User: Which surface of Bacteroidota ferritin does this 93-residue minibinder cover?

Target: MRIFTQPKKRKAMLSKNMESALNAQIRIEAESSQVYLAMASFAETQGFEGVSLFMYMHSDEERQHMLKFVKYINERGGHATISELSKPPLEYGSIKEMFQNLFDHEVKVSKSINDLVHISLQEQDYATHNFLQWYVAEQIEEEALARTILDKINLIGDDKGGLYLFDRDVQAITVQPSTASPAQ

Starting binder: GVEEVMIQLPKVYALLYEEGDASLVKAMAENAKLFNDIYDGMADEEDYEELIKKIEKWLEYAIKKYGEDSEVAKALRKQLELVKEEYEEFLNQ

Predicted complex (target, then binder):
Amino acid sequence: MRIFTQPKKRKAMLSKNMESALNAQIRIEAESSQVYLAMASFAETQGFEGVSLFMYMHSDEERQHMLKFVKYINERGGHATISELSKPPLEYGSIKEMFQNLFDHEVKVSKSINDLVHISLQEQDYATHNFLQWYVAEQIEEEALARTILDKINLIGDDKGGLYLFDRDVQAITVQPSTASPAQ
Amino acid sequence: GVEEVMIQLPKVYALLYEEGDASLVKAMAENAKLFNDIYDGMADEEDYEELIKKIEKWLEYAIKKYGEDSEVAKALRKQLELVKEEYEEFLNQ
């Protein structure tokens, strides 16, 4: 009388421990998106159009990082959950303080990604390990970018002309310019 | 087997991190679904062909950047061999 078959050969795709840890990461990535959006809004009120645009774009990127976890968890037979998010800070101080906050945040996210990698290896969950490598590489680039920006801000110091030029140019700053992409 | 395809991946990633090549790591990781579908028995002929073409491109890039005898090129060549072996088994079913 059954009209459906058992789910096609889906192994136990995620342990409960791995699924729980990945779901916690959804919240972390979503909060990153919210923090960068709050930074974008604040920078806009402070007259830093370039910094604001930079933060809007990074907020969108962090949302995509969150969605990538959601899709992966569901693909592996788990249930991606959407939880309550913390309210981001209202103010972020100077441009230097804002980018220091961004760097510190990215370091924290990197640690959470490394914790997921550790779990995947402990459980010999190579599929999840493979999936996580995108985030590991992304975090290396994000930290390097944040560090490069902070170094430029430190060279400018209190020079308002330098801050004006920084604001104009911040979106062009990269740390891994490439003349050829392996993905081509 | 399919397990060998997946076990080889951490070896390639480790070598790429040693070289500081986050770009190739991201390119490979963007294709995690293709690898995982092979592992899960969900890949079709197009999936295998697409993955093989991508690994061939990554290997070509690695040979140009690191040399034909580099550990990265050797590891990618092994990855390609493993996926091709699985594709042959798929075609013979």

Expert: Mainly a helical face bearing aromatic, polar and acidic side chains, which meets the binder's first two helices. Structures and binding outcomes alike are predictions here, and nothing is measured. Each candidate is compared with its parent, the best design so far.

User: What happens with binder swaps Val12→Ile and Met42→Glu?

Expert: Neither Val12 in helix 1 nor Met42 in a loop holds a steady target contact. The pair is predicted to be harmless, and the parent stays. Glu42 forms a salt bridge with target Lys11, perhaps too exposed to add much.

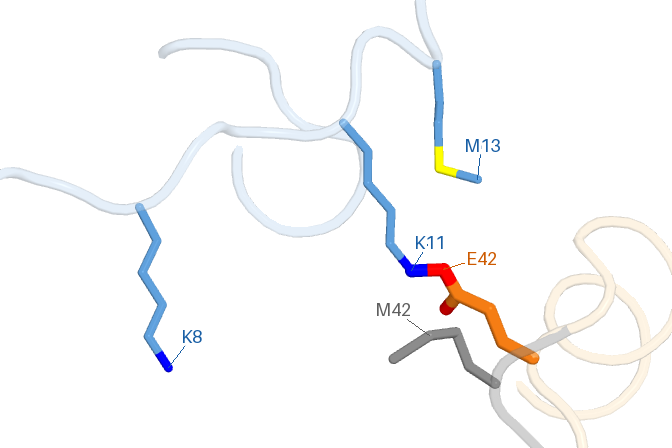
Met42→Glu near target Lys8, Lys11 and Met13, with the old side chain gray, the new orange and target residues blue. Each close-up shows one of several predicted models, with close polar atoms joined by dashes; only those that persist from model to model count as bonds in the text.

User: And Leu9→Ala with Lys26→Leu?

Expert: Leu9 in helix 1 grazes target Asn130. Lys26 in helix 2 lies against target Trp134 and Ala137 and pairs with Glu138 and Glu141. This candidate is a poorer predicted binder and is dropped. Ala9 still grazes Asn130, but Leu26 keeps only Ala137. Binder Tyr13 also loses its hydrogen bond to target Asn130. The missing salt bridges probably matter, though neither swap is isolated.

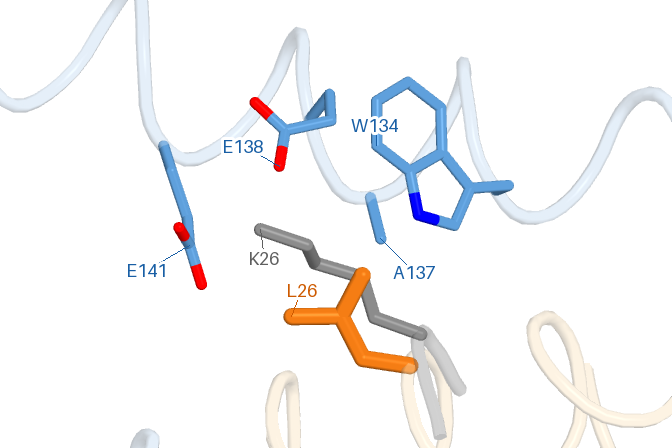
Lys26→Leu beside target Trp134, Ala137, Glu138 and Glu141.

User: What about Asn36→Asp with Lys64→Glu?

Expert: Asn36 in helix 2 rests on target Ala127, while Lys64 in helix 3 has no steady partner. Predicted binding is about level, so the parent remains. Asp36 only brushes target Arg10, Arg76 and Ala127, apparently too loosely for its charge to help.

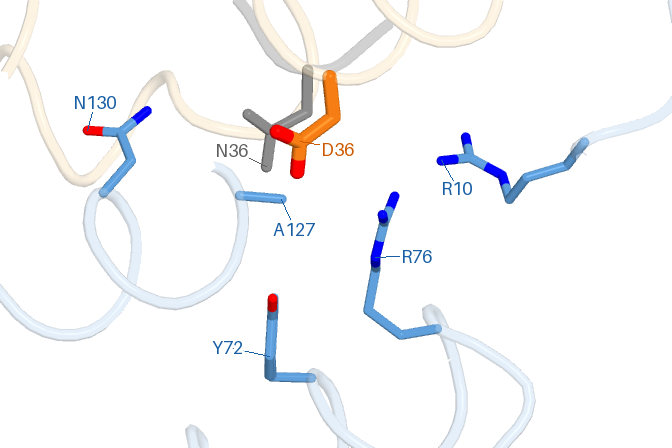
Asn36→Asp near target Arg10, Arg76, Ala127 and Asn130.

User: How does Tyr48→Phe fare?

Expert: Tyr48 in helix 3 makes no lasting target contact. The swap is predicted to be helpful and is kept. Phe48 makes none either, so the contacts don't explain the gain.

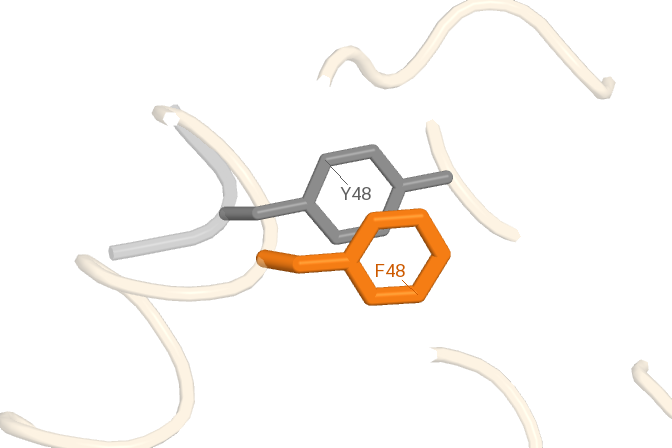
Tyr48→Phe, with no target residue close enough to draw.

User: And Pro10→Val?

Expert: Pro10 in helix 1 sits against target His129. This candidate is a far better predicted binder and becomes the parent. Val10 touches both Tyr126 and His129 on the target, and binder Ala32 gains a backbone hydrogen bond to target Asn130, although some packing elsewhere is lost. Proline cannot donate a helical hydrogen bond, so valine may steady the helix while covering more of the aromatic patch.

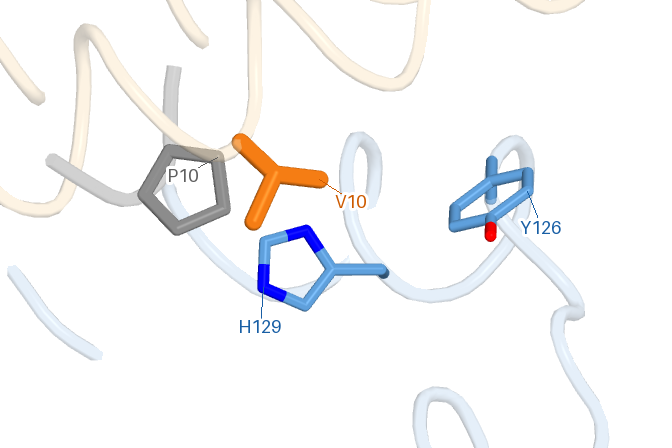
Pro10→Val beside target Tyr126 and His129.

User: What do Met6→Val and Asp40→Tyr do?

Expert: Met6 in helix 1 contacts target Tyr126 and Asn130. Asp40 in helix 2 touches target Met13 and forms a salt bridge with Arg76. Together the swaps are predicted to be very harmful, and both are discarded. Val6 reaches only Tyr126, while Tyr40 lies against target Arg10, Arg76 and Ala127 without the charge pair. Either loss could be responsible.

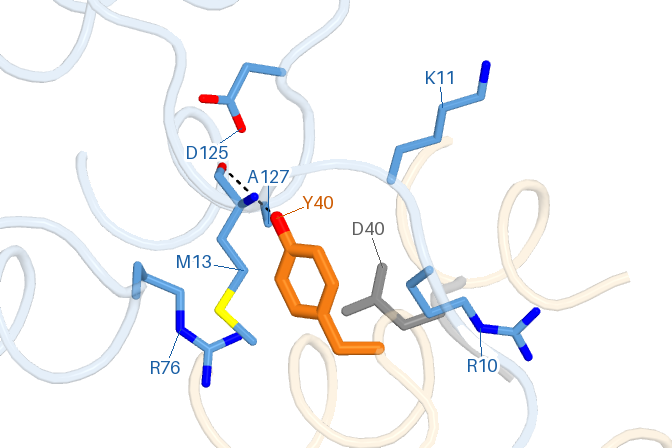
Asp40→Tyr near target Arg10, Met13, Arg76 and Ala127.

User: What about Glu30→Gly?

Expert: Glu30 in helix 2 only skims target Trp134 in this parent. The swap is predicted to be harmless but isn't kept. Gly30 skims the same ring, suggesting the side chain contributes little.

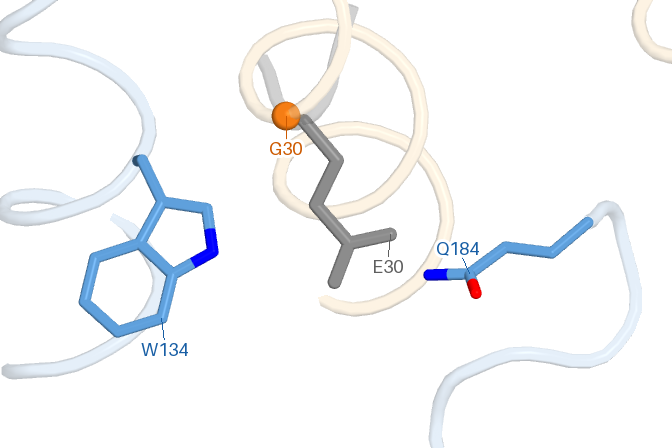
Glu30→Gly near target Trp134 and Gln184.

User: And Ser23→Asp with Val25→Met?

Expert: Both are in helix 2, Ser23 against target Pro182 and Val25 against target Ala137. The result is a better predicted binder and the new parent. Met25 spans target Val136, Ala137 and Ile140, while Asp23 sits near the like-charged target Glu141. Binder Ala22 regains contact with Glu141, and binder Tyr17 loses its hydrogen bond to target Gln133. Broader hydrophobic packing plausibly outweighs the repulsion, but neither swap can be credited alone.

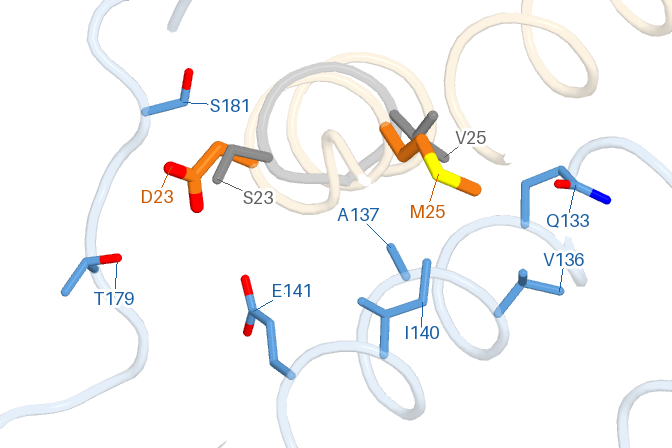
Val25→Met and Ser23→Asp near target Val136, Ala137, Ile140 and Glu141.

User: How about Tyr39→Phe?

Expert: Tyr39 in helix 2 lightly touches target Gln124, Tyr126 and Ala127. This is a comparable predicted binder, so the parent stands. Phe39 settles against Tyr126, and the hydroxyl seems dispensable.

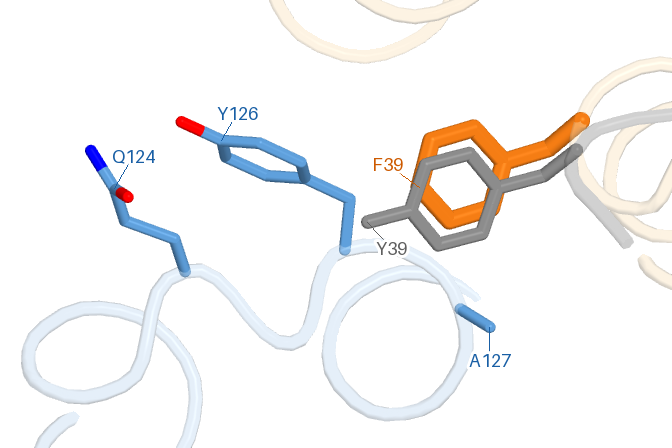
Tyr39→Phe beside target Gln124, Tyr126 and Ala127.

User: What does Asn31→Lys do?

Expert: Asn31 in helix 2 has no regular target partner. The swap is predicted to be harmless and is left behind. Lys31 finds no partner either, which likely explains the indifference.

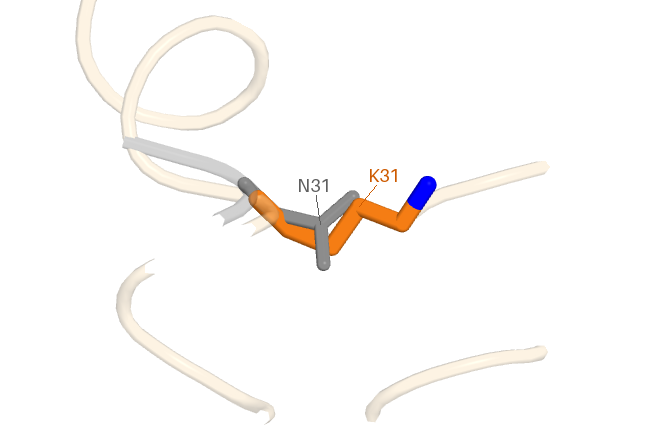
Asn31→Lys, with no target residue near enough to show.

User: And Tyr17→Leu with Glu30→Gln?

Expert: Tyr17 in helix 1 covers target Val136 and Ile140, and Glu30 now hydrogen-bonds to target Gln184. Predicted binding hardly moves, and the parent stays. Leu17 retains Ile140, Gln30 just brushes target Trp134, and binder Trp58 leaves target Ala183. The lost contacts appear to be secondary.

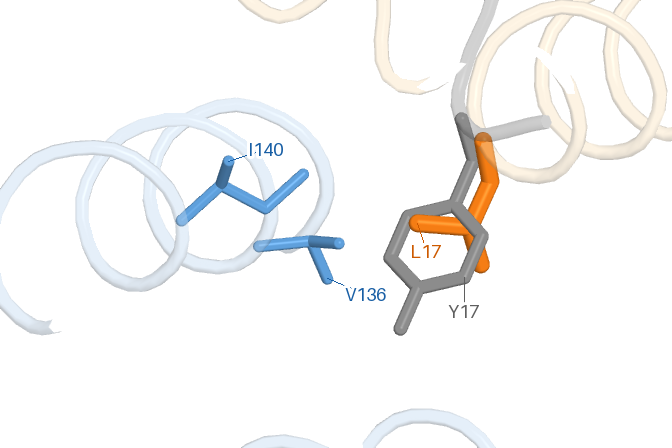
Tyr17→Leu beside target Val136 and Ile140.

User: What about Tyr13→Ser?

Expert: Tyr13 in helix 1 hydrogen-bonds to target Asn130 and leans on Gln133. The swap is predicted to be harmful and is rejected. Ser13 still touches Gln133 but loses the hydrogen bond, probably because its hydroxyl cannot reach as far.

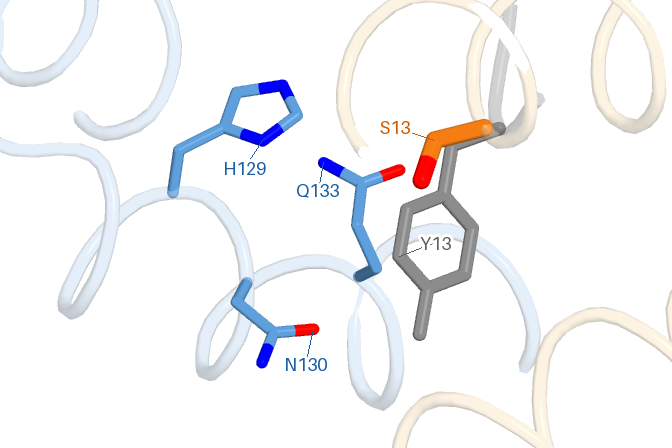
Tyr13→Ser near target His129, Asn130 and Gln133.

User: How does Tyr39→Glu compare?

Expert: Tyr39 still grazes target Gln124, Tyr126 and Ala127. The candidate is a similar predicted binder and isn't adopted. Glu39 brushes Tyr126 and Ala127, and binder Trp58 loses target Ala183. Since phenylalanine and glutamate are both tolerated, this position looks peripheral.

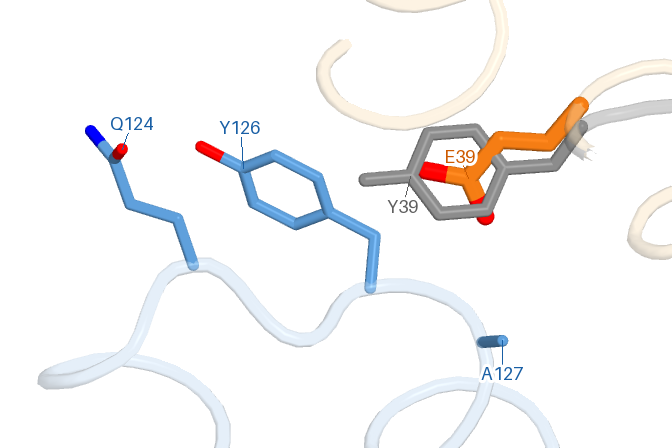
Tyr39→Glu beside target Gln124, Tyr126 and Ala127.

User: And Lys26→Arg?

Expert: Lys26 presses against target Trp134 and Glu138, with salt bridges to Glu138 and Glu141. The swap is predicted to be harmless, and lysine stays. Arg26 keeps both bridges but not the packing, and binder Met25 loses target Ala137. Positive charge seems to matter more here than shape.

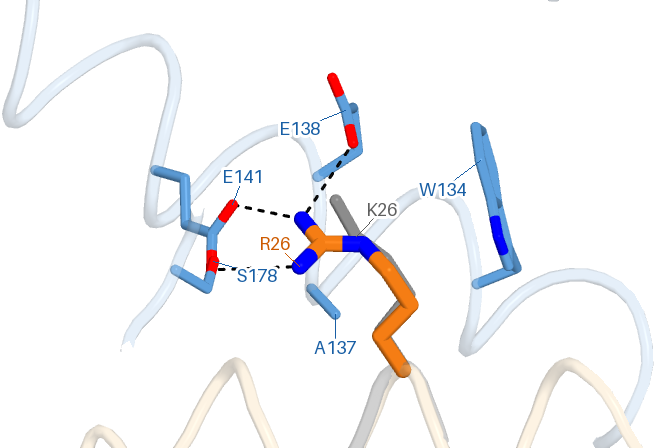
Lys26→Arg near target Trp134, Glu138 and Glu141.

User: What happens with Val10→Met and Trp58→Gln?

Expert: Val10 now nestles among target Leu121, Tyr126 and His129, while Trp58 in helix 3 touches target Ala183. This is a poorer predicted binder, so the parent holds. Met10 loses Leu121, and Gln58 has no steady contact. Methionine may fit less snugly, or removing tryptophan may disturb the binder's fold. The Ala183 contact disappears in other candidates without predicted harm.

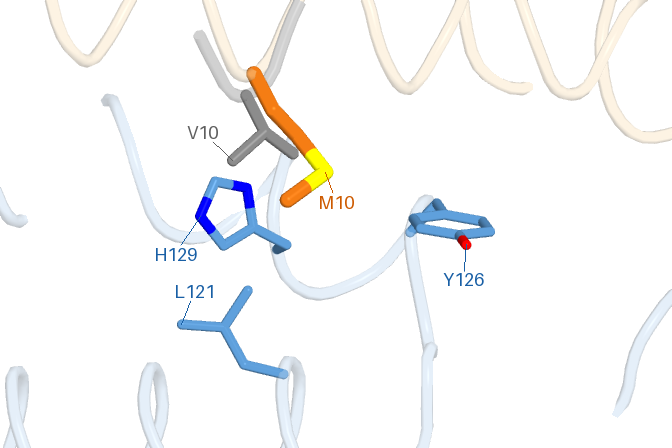
Val10→Met beside target Leu121, Tyr126 and His129.

User: Which design comes out best?

Expert: The one carrying Tyr48→Phe, Pro10→Val, Ser23→Asp and Val25→Met, a far better predicted binder than the start.

Final binder: GVEEVMIQLVKVYALLYEEGDADLMKAMAENAKLFNDIYDGMADEEDFEELIKKIEKWLEYAIKKYGEDSEVAKALRKQLELVKEEYEEFLNQ

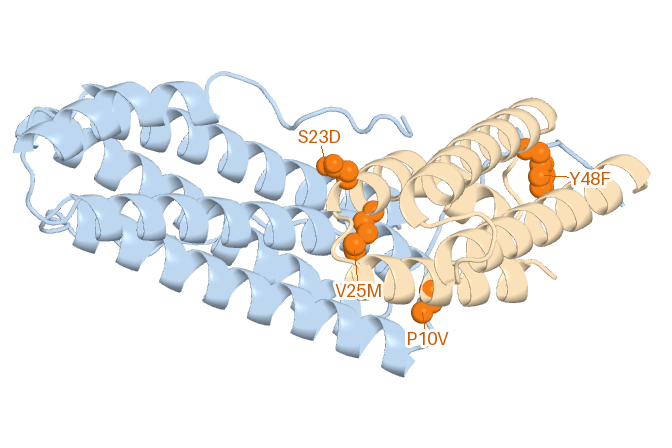
The final complex, with the target pale blue, the binder pale orange and side chains that differ from the start as orange spheres.

User: So what does this target want from a binder?

Expert: In helix 1, the predictions favor a compact hydrophobic residue at position 10, against target Leu121, Tyr126 and His129, and tyrosine's reach at 13 for target Asn130. Less certainly, because the evidence involves paired swaps, they favor methionine at 6 over target Tyr126 and Asn130, a long hydrophobic side chain at 25 across target Val136, Ala137 and Ile140, a positive charge at 26 for target Glu138 and Glu141, and an acid at 40 for target Arg76. They also prefer phenylalanine at 48, away from the interface.

Binder positions 30, 31 and 39 tolerate the swaps tried. The predictions argue against proline at 10 and serine at 13, and probably against trading the salt bridges at 26 or 40 for uncharged bulk.